The target is the plasmid stabilization system protein of Gracilinema caldarium.

Target sequence: MNRDIVWSLDASDEFVEIILYITEHSGNNVARTIYEKIIKKIENLVDFPAIGRKVPELESVGNTEYYEIIESPWRIIYRYTENEVYIVSIIDGRRNIEEILYKKIIKGKIW

Starting nanobody, numbered sequentially along the chain: DVQLVESGGGLVHPGGSLRLSCAASGRTDDIFAVGWFRQAPGKDREFVAAIYWPGTSKYYADSVQGRFTISRDNDKNSVYLQMNSLKPEDTAVYYCAALLLDNPGSFLEGFGYWGRGTQVTVSS

In silico complex, binder last:
């Protein structure tokens, strides 16, 4: 079964922000390495979408449809169907994740 | 130092299909994403679809979701836009663009290398 991986605009913006930050502070080679690690980890979800865990911060408020995988320190938030994996957000796990996720719920970005 | 050349535009009836191609050359190892944008007469340029490099991760504008498919050929540095179920409102000049992250900005604002465009016309 082939699933498409589709990114939200939020996730794409967050990813670019992360990679630009790493480029500025650690250089292009490190940034490319991190970029490729994140992309590869996300692409494994095509075949193994259930490998992630339920997002604890969302589960605690009754939302059990979202999963995460981790490329430390980044948490990659997604949901999936038989046909698609939706990348909803990529968040630095050292930040206040609950506040970030609650804002996305209020804005309708997370169902 | 990245060159992008579009092809495959043309005239098609509503409900028809077209496949656009974008060939990238030059500094292609530095590409993070390739995207398609379009501009209809009298309107602002708008995003259509993008694909991350080297993987197959994709992002689509809402207006084309389910009708358009972006893909790439790993061996030829080429990106394709398969456009199905075309409507008159899809009429525009279509531009290929590359994201290299050497221009600060958000994802959509960071596309800094552009082709010359190819015309797509959907009419009876």
């Amino acid at each position: 079964m082939n699933r498409d991986i589709v990114w939200s605009l939020d996730a794409s913006d967050e990813f670019v922000e992360i990679i630009l930050y790493i480029t500025e502070h650690s250089g292009n080679n490190v940034a490319r390495t991190i970029y490729e690690k994140i992309i590869k980890k996300i692409e494994n979800l095509v075949d193994f979408p259930a490998i992630g865990r339920k997002v604890p911060e969302l589960e605690s408020v009754g939302n059990t449809e979202y999963y995460e995988i981790i490329e430390s320190p980044w948490r990659i938030i997604y949901r999936y169907t038989e046909n698609e994996v939706y990348i909803v957000s990529i968040i630095d796990g050292r930040r206040n994740i609950e506040e970030i996720l609650y804002k996305k719920i209020i804005k309708g970005k997370i169902w | 130092d990245v060159q992008l050349v579009e092809s495959g535009g043309g005239l098609v009836h509503p409900g028809g299909s077209l496949r656009l191609s974008c060939a990238a050359s030059g500094r292609t190892d530095d590409i993070f994403a390739v995207g398609w944008f379009r501009q209809a007469p009298g309107k602002d340029r708008e995003f259509v679809a993008a694909i991350y490099w080297p993987g197959t991760s994709k992002y689509y504008a809402d207006s084309v979701q389910g009708r358009f498919t972006i893909s790439r050929d790993n061996d030829k540095n080429s990106v394709y836009l398969q456009m199905n179920s075309l409507k008159p409102e899809d009429t525009a000049v279509y531009y290929c663009a590359a994201l290299l992250l050497d221009n600060p900005g958000s994802f959509l604002e960071g596309f800094g290398y552009w082709g010359r465009g190819t015309q797509v016309t959907v009419s009876s």

Every structure and binding outcome described here is a computational prediction rather than a measurement.

## Trial 1: L108A

What happens to binding when the binder carries L108A? It is predicted to deteriorate sharply, so the starting design remains the incumbent, the best design so far. L108, in CDR3, rests against the target's L9. With alanine there, the complex cannot be modelled reliably, which suggests that this hydrophobic contact needs a longer side chain.

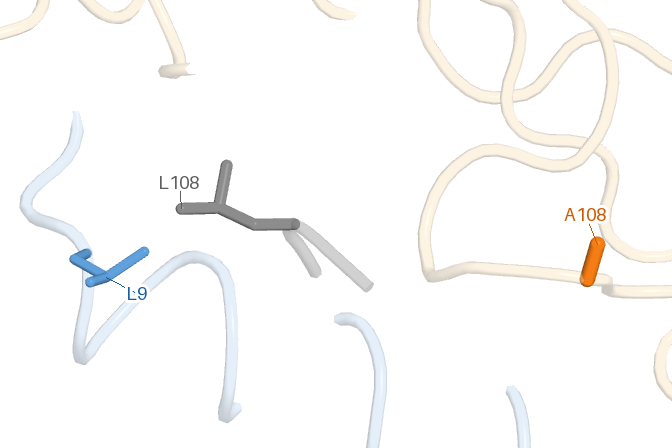
L108A near target L9, overlaid on the incumbent's pose, with the old side chain gray, the new one orange and target residues blue. Only one of the repeated predictions is pictured each time, with dashes for its possible hydrogen bonds; the discussion ignores those that don't recur across predictions.

## Trial 2: L101K

How should L101K rank against the incumbent? Far below it in predicted binding. The CDR3 leucine lies against I19 and L20 on a target helix, and the lysine variant finds no dependable binding position. A charge is probably costly on such a hydrophobic patch.

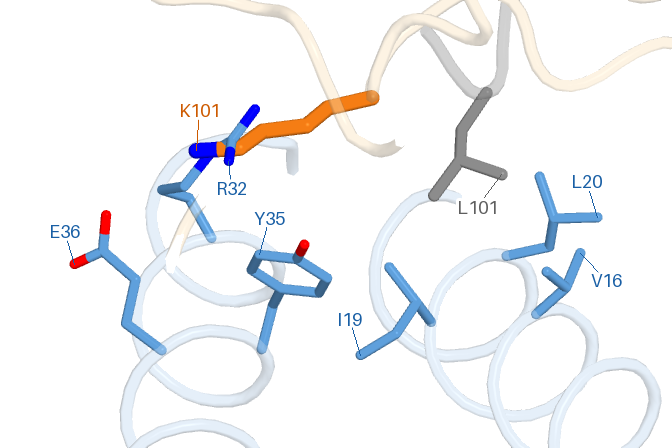
L101K overlaid on the incumbent's pose, with target residues including I19, L20 and R32.

## Trial 3: Y52I and S57N

True or false: Y52I with S57N makes a weaker binder. True, it is predicted to be much weaker. In CDR2, Y52 contacts the target's W7 and F15 and hydrogen-bonds to its S12, while S57 touches and hydrogen-bonds to target W7. Both mutations could disturb the fit around that tryptophan, but the variant's placement is too uncertain to show which matters.

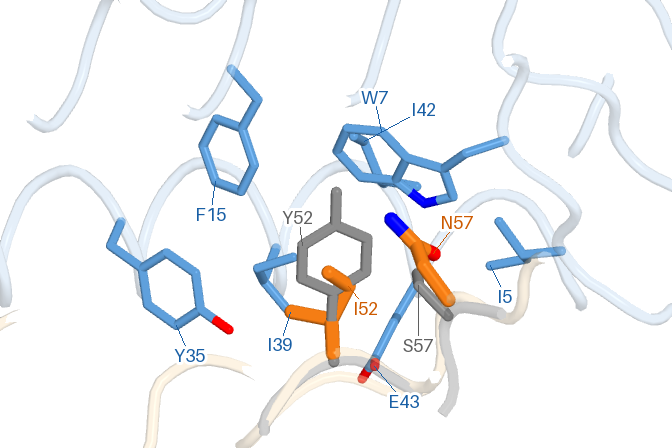
Y52I and S57N overlaid on the incumbent's pose, near target W7, F15 and I39.

## Trial 4: I31L and F107L

Is the pairing of I31L and F107L neutral for binding? No, it is predicted to be very detrimental. I31 in CDR1 only grazes target R32. F107 in CDR3 covers the target's S12, D13 and V16, and makes a backbone hydrogen bond to D13. No reliable complex emerges. Losing the broad phenyl ring is the likelier cause, though the pair cannot establish that.

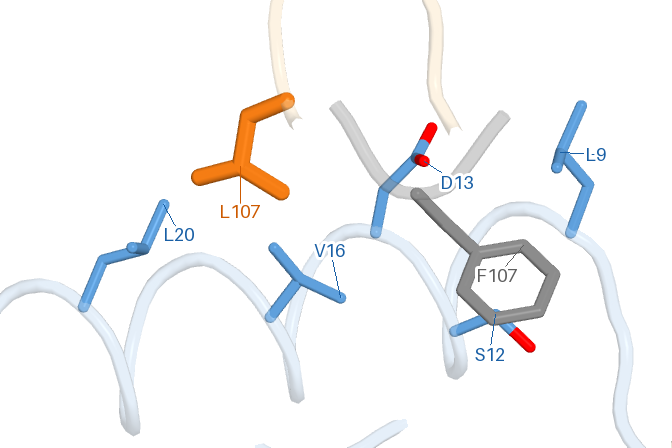
F107L overlaid on the incumbent's pose, near target L9, S12, D13 and V16.

## Trial 5: F32N and L108F

What do F32N and L108F together do to binding? It probably deteriorates. The binder's F32, in CDR1, sits against the target's R32 and Y35, with a backbone hydrogen bond to Y35. Asparagine offers less hydrophobic surface there, and phenylalanine at binder position 108 may fit target L9 poorly. Without a trustworthy model of the complex, both explanations stay open.

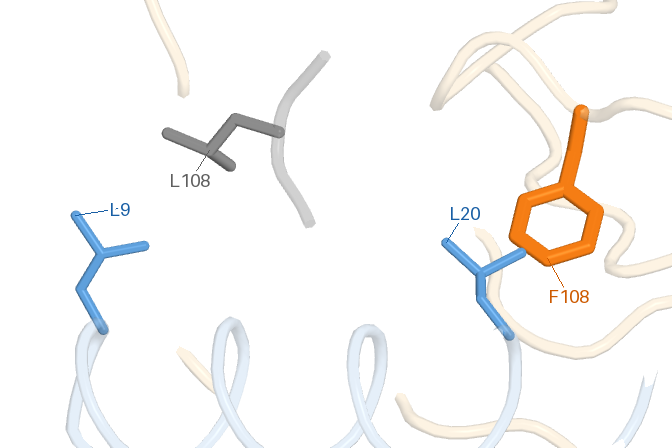
L108F overlaid on the incumbent's pose, with target L9 and L20.

## Trial 6: S57N and F107L

Where should the variant with S57N and F107L rank? Far below the incumbent in predicted binding, and its position on the target is unresolved. It alters both the CDR2 contact with target W7 and the CDR3 contact with target S12, D13 and V16. Each mutation has appeared in another unfavorable pair, but neither is tested alone.

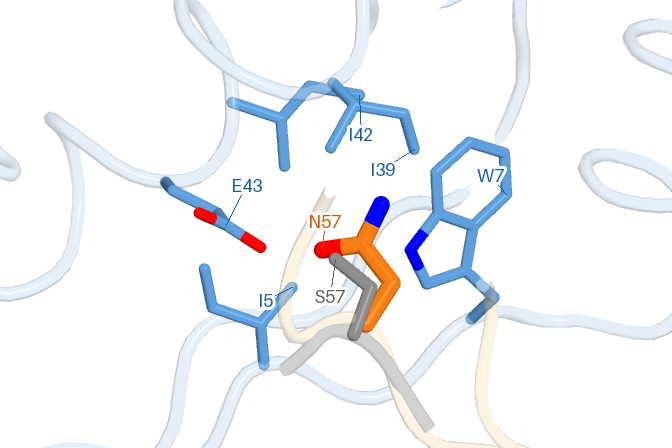
S57N overlaid on the incumbent's pose, near target I5, W7 and E43.

## Trial 7: I31E and K58F

True or false: I31E with K58F weakens binding. True, according to the prediction. K58 in CDR2 forms a salt bridge with target D4, and its backbone pairs with I5 and W7 of the same target strand. Phenylalanine cannot make that salt bridge, a plausible cost. The variant has no well-defined placement, however, and the new charge at the binder's peripheral position 31 may contribute.

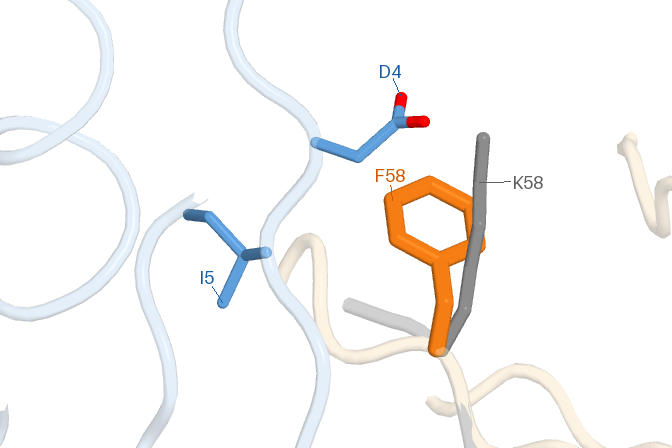
K58F overlaid on the incumbent's pose, beside target D4 and I5.

## Trial 8: D29E and D102S

Are D29E and D102S together a neutral change? No, they are predicted to be beneficial, and both enter the incumbent. E29 in CDR1 keeps the aspartate's backbone hydrogen bond to target R32. In CDR3, D102 has no consistent contact, whereas S102 brushes target L20 and T23. The neighboring binder residue L101 also gains contacts with target R32 and Y35. Removing a charge may help this loop settle, but the credit belongs to the pair.

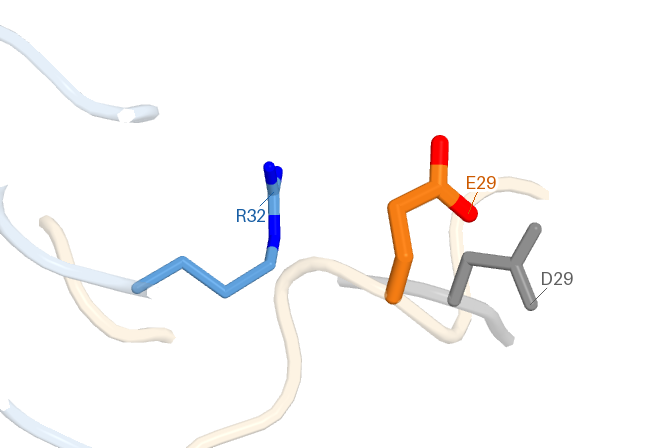
D29E beside target R32.

## Trial 9: Y59V

How does binding respond to Y59V? It probably improves, and the mutation is carried forward. The CDR2 tyrosine contacts target S8 and L9, while valine retains only L9. Next door, the binder's framework residue Y60 gains contact with target V6. Farther away, binder F32 trades target F15 and V16 for R32, and binder L101 loses target R32. Valine favors extended backbones, so it may help CDR2 lie along the target strand.

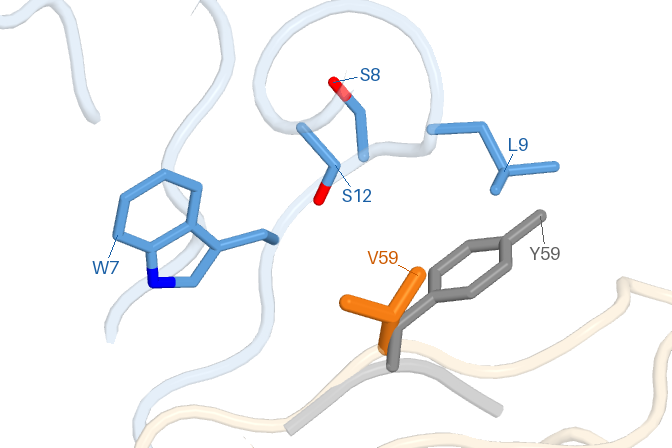
Y59V with target W7, S8, L9 and S12.

## Trial 10: Y52M

How should Y52M rank against the incumbent? About level in predicted binding, so it is not adopted. Methionine keeps the contacts with target W7 and F15, but gives up those with Y35 and I39 and the hydrogen bond to S12. Binder P54 picks up target Y35. The tyrosine hydroxyl thus appears dispensable, and a flexible hydrophobic side chain can serve here.

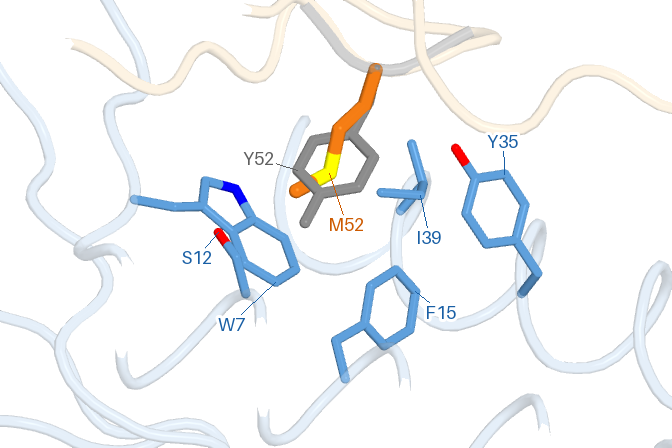
Y52M among target W7, S12, F15, Y35 and I39.

## Trial 11: F32L

True or false: F32L makes a weaker binder. False; predicted binding barely shifts, and the incumbent stands. Leucine preserves the contact and backbone hydrogen bond with target Y35, although it no longer reaches target I19 or R32. Binder L101 also loses target I19. Holding on to Y35 may be what matters most at this position, and that does not seem to need a ring.

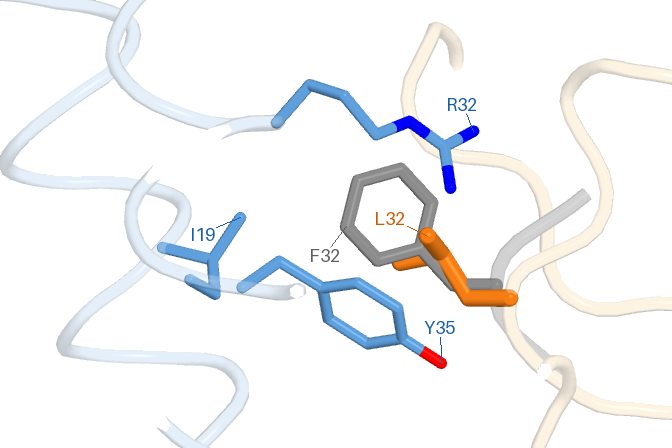
F32L with target I19, R32 and Y35.

## Trial 12: S57D and L99P

Is S57D with L99P neutral for binding? No, it is predicted to be severely detrimental, and no convincing complex forms in the model. Aspartate replaces the serine against target W7 and could be repelled by nearby target E43. L99 only skims target V16, but proline could distort the backbone of CDR3. Either mutation might be responsible.

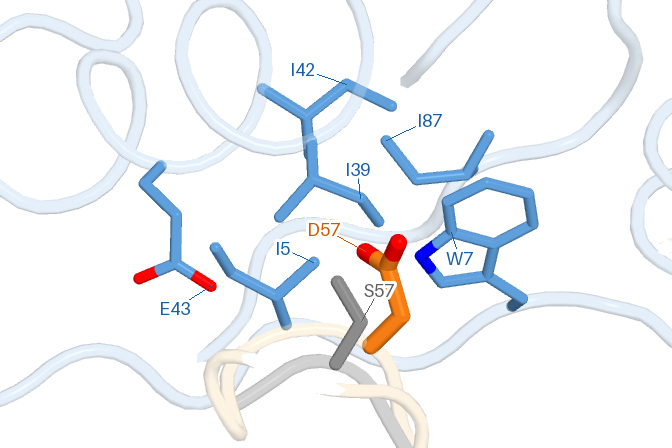
S57D overlaid on the incumbent's pose, with target residues including W7, I39 and E43.

## Trial 13: K58H and P104L

What happens to binding with K58H and P104L? It probably deteriorates. H58 retains the backbone pairing with target I5 and W7 and adds a hydrogen bond to the I5 backbone, but the salt bridge to target D4 is gone. In CDR3, leucine loses the faint contact of P104 with target L20. As with K58F, the missing positive charge is a suspect, though removing proline may also loosen the loop.

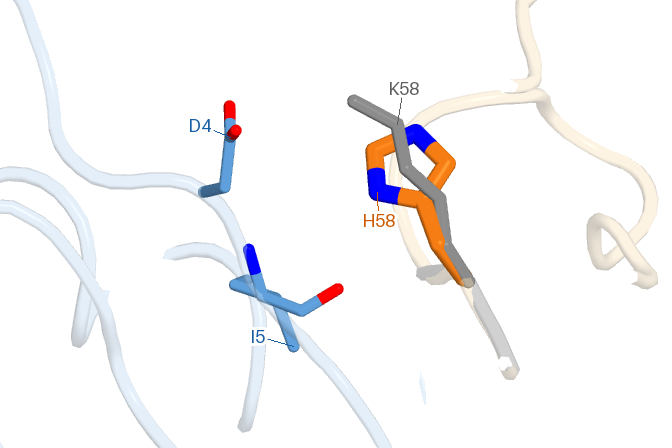
K58H beside target D4 and I5.

## Trial 14: F107D

Where should F107D rank against the incumbent? Far below it in predicted binding. F107 spans target L9, S12, D13 and V16, whereas aspartate makes no lasting contact. The interface shifts: binder Y52 leaves target W7, and binder T56 loses a hydrogen bond to target E43. New contacts, including a salt bridge from binder D30 to target R32, do not compensate. Lost hydrophobic surface and repulsion from target D13 probably both count.

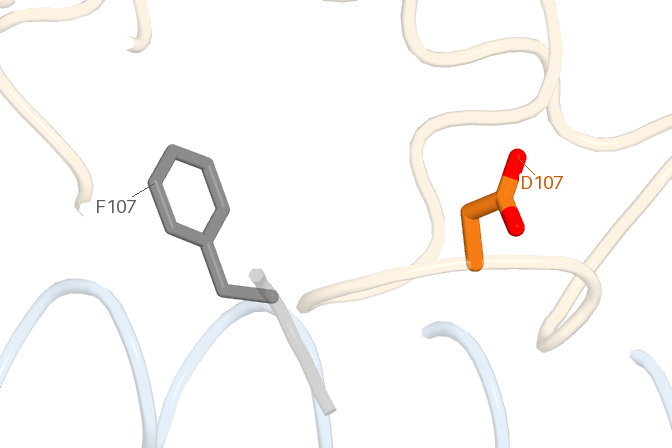
F107D, with the incumbent overlaid on the variant's pose and no target residues drawn.

## Trial 15: F107H

True or false: F107H weakens binding. True, and the predicted loss is large. Histidine also fails to hold the target helix. Binder Y52 again leaves target W7, binder F32 loses target I19, and binder E29 loses its hydrogen bond to target R32. Since histidine is aromatic and carries no negative charge, neither a missing ring nor repulsion explains both results. The site seems to need a large nonpolar face.

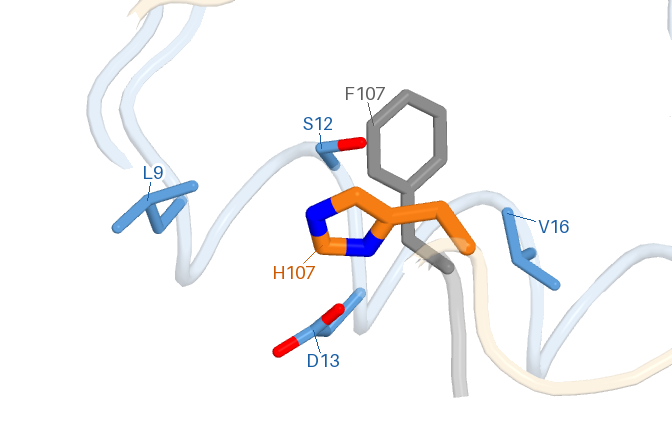
F107H with target L9, S12, D13 and V16.

## Trial 16: Y52F and P54L

Is Y52F with P54L a neutral change? No, it is predicted to be beneficial, and the pair joins the incumbent. F52 keeps target W7, F15 and I39, while giving up Y35 and the hydrogen bond to S12. P54 in CDR2 only brushes target Y35 and I39, but leucine settles against E36, I39 and K40. Binder F32 swaps target R32 for F15 and V16, and binder L101 regains target R32. The leucine's wider coverage of the helix is a plausible source of the gain, although neither mutation is isolated.

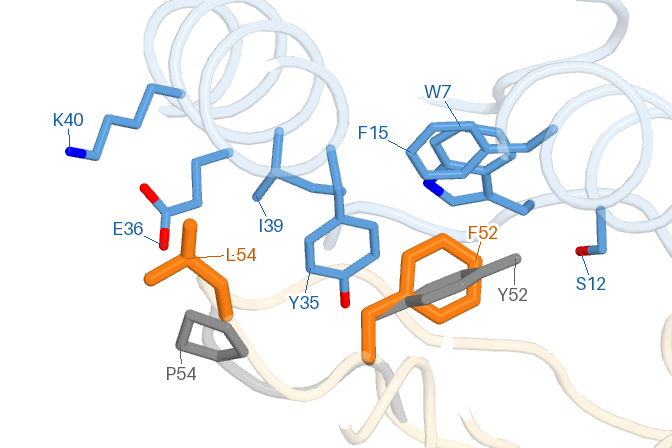
Y52F and P54L with target residues including W7, F15, E36, I39 and K40.

## Trial 17: S57G

What does S57G do to binding? It probably stays level, so serine is retained. Glycine gives up the hydrogen bond and close fit with target W7, leaving light contacts with I5, W7 and E43. Binder L54 gains target Y35. The serine side chain therefore seems optional. If asparagine and aspartate contribute to their pairs' losses, crowding is a likelier reason than the missing hydroxyl.

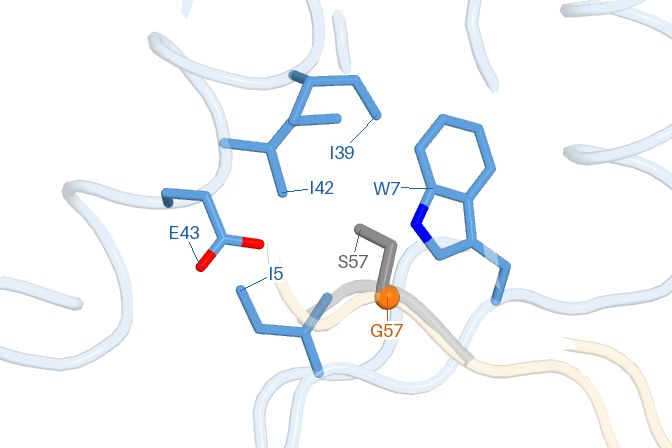
S57G near target I5, W7 and E43.

## Trial 18: F52I and G55T

How should the variant with F52I and G55T rank? Below the incumbent in predicted binding. I52 touches target W7 and Y35 but loses F15 and I39, while T55 in CDR2 turns glycine's slight contact with target I39 into a closer one. Binder L101 gains target L20, but binder F32 loses target I19 and its hydrogen bond to Y35, and binder L54 loses target E36. Isoleucine may be too short to reach F15, which tyrosine, methionine and phenylalanine all contact. Threonine could also strain a turn that suits glycine.

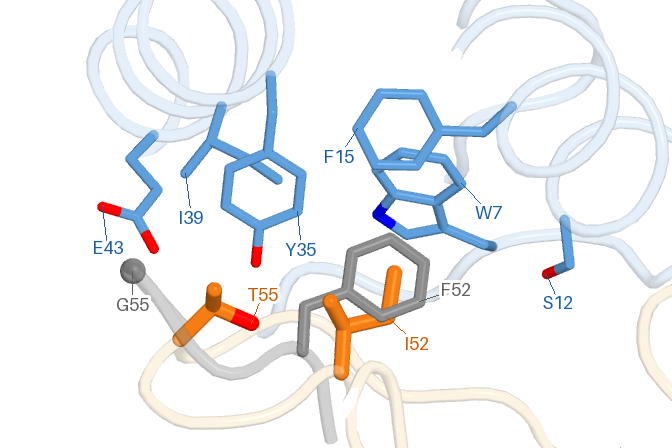
F52I and G55T with target residues including W7, F15, Y35 and I39.

## What the predictions favor

The best design comes from trial 16 and carries D29E, Y52F, P54L, Y59V and D102S. Its interface is modelled with confidence, and its predicted binding is far better than that of the start.

Final sequence: DVQLVESGGGLVHPGGSLRLSCAASGRTEDIFAVGWFRQAPGKDREFVAAIFWLGTSKVYADSVQGRFTISRDNDKNSVYLQMNSLKPEDTAVYYCAALLLSNPGSFLEGFGYWGRGTQVTVSS

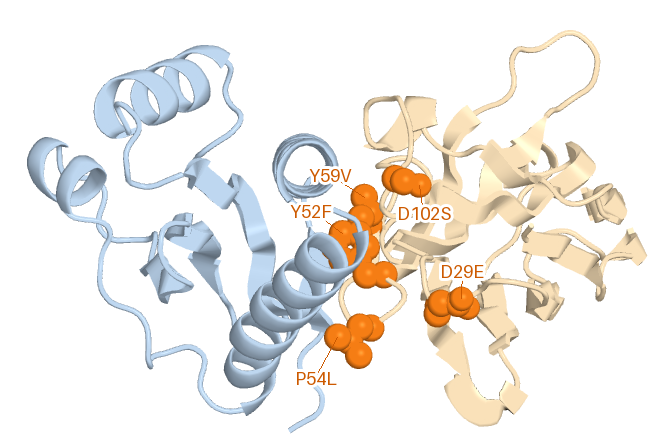
The final complex, with the target pale blue, the binder pale orange and side chains that differ from the start shown as orange spheres.

The predictions favor hydrophobic CDR3 side chains along the target helix running from L9 to T23. The clearest preferences are phenylalanine at binder position 107 and leucine at 101 and 108. Avoid aspartate or histidine at 107, lysine at 101 and alanine at 108.

In CDR2, they favor a long or aromatic hydrophobic residue at 52 that reaches target W7 and F15, and, alongside F52, leucine at 54 against target E36, I39 and K40. Along the target strand, they favor a small residue at binder position 57, lysine at 58 facing target D4, and valine over tyrosine at 59, with the backbone pairing intact. In CDR1, either phenylalanine or leucine at 32 holds target Y35.

Isoleucine at binder position 52, asparagine or aspartate at 57, leucine at 107 and replacements for K58 are also best avoided, though the evidence against them comes only from paired mutations.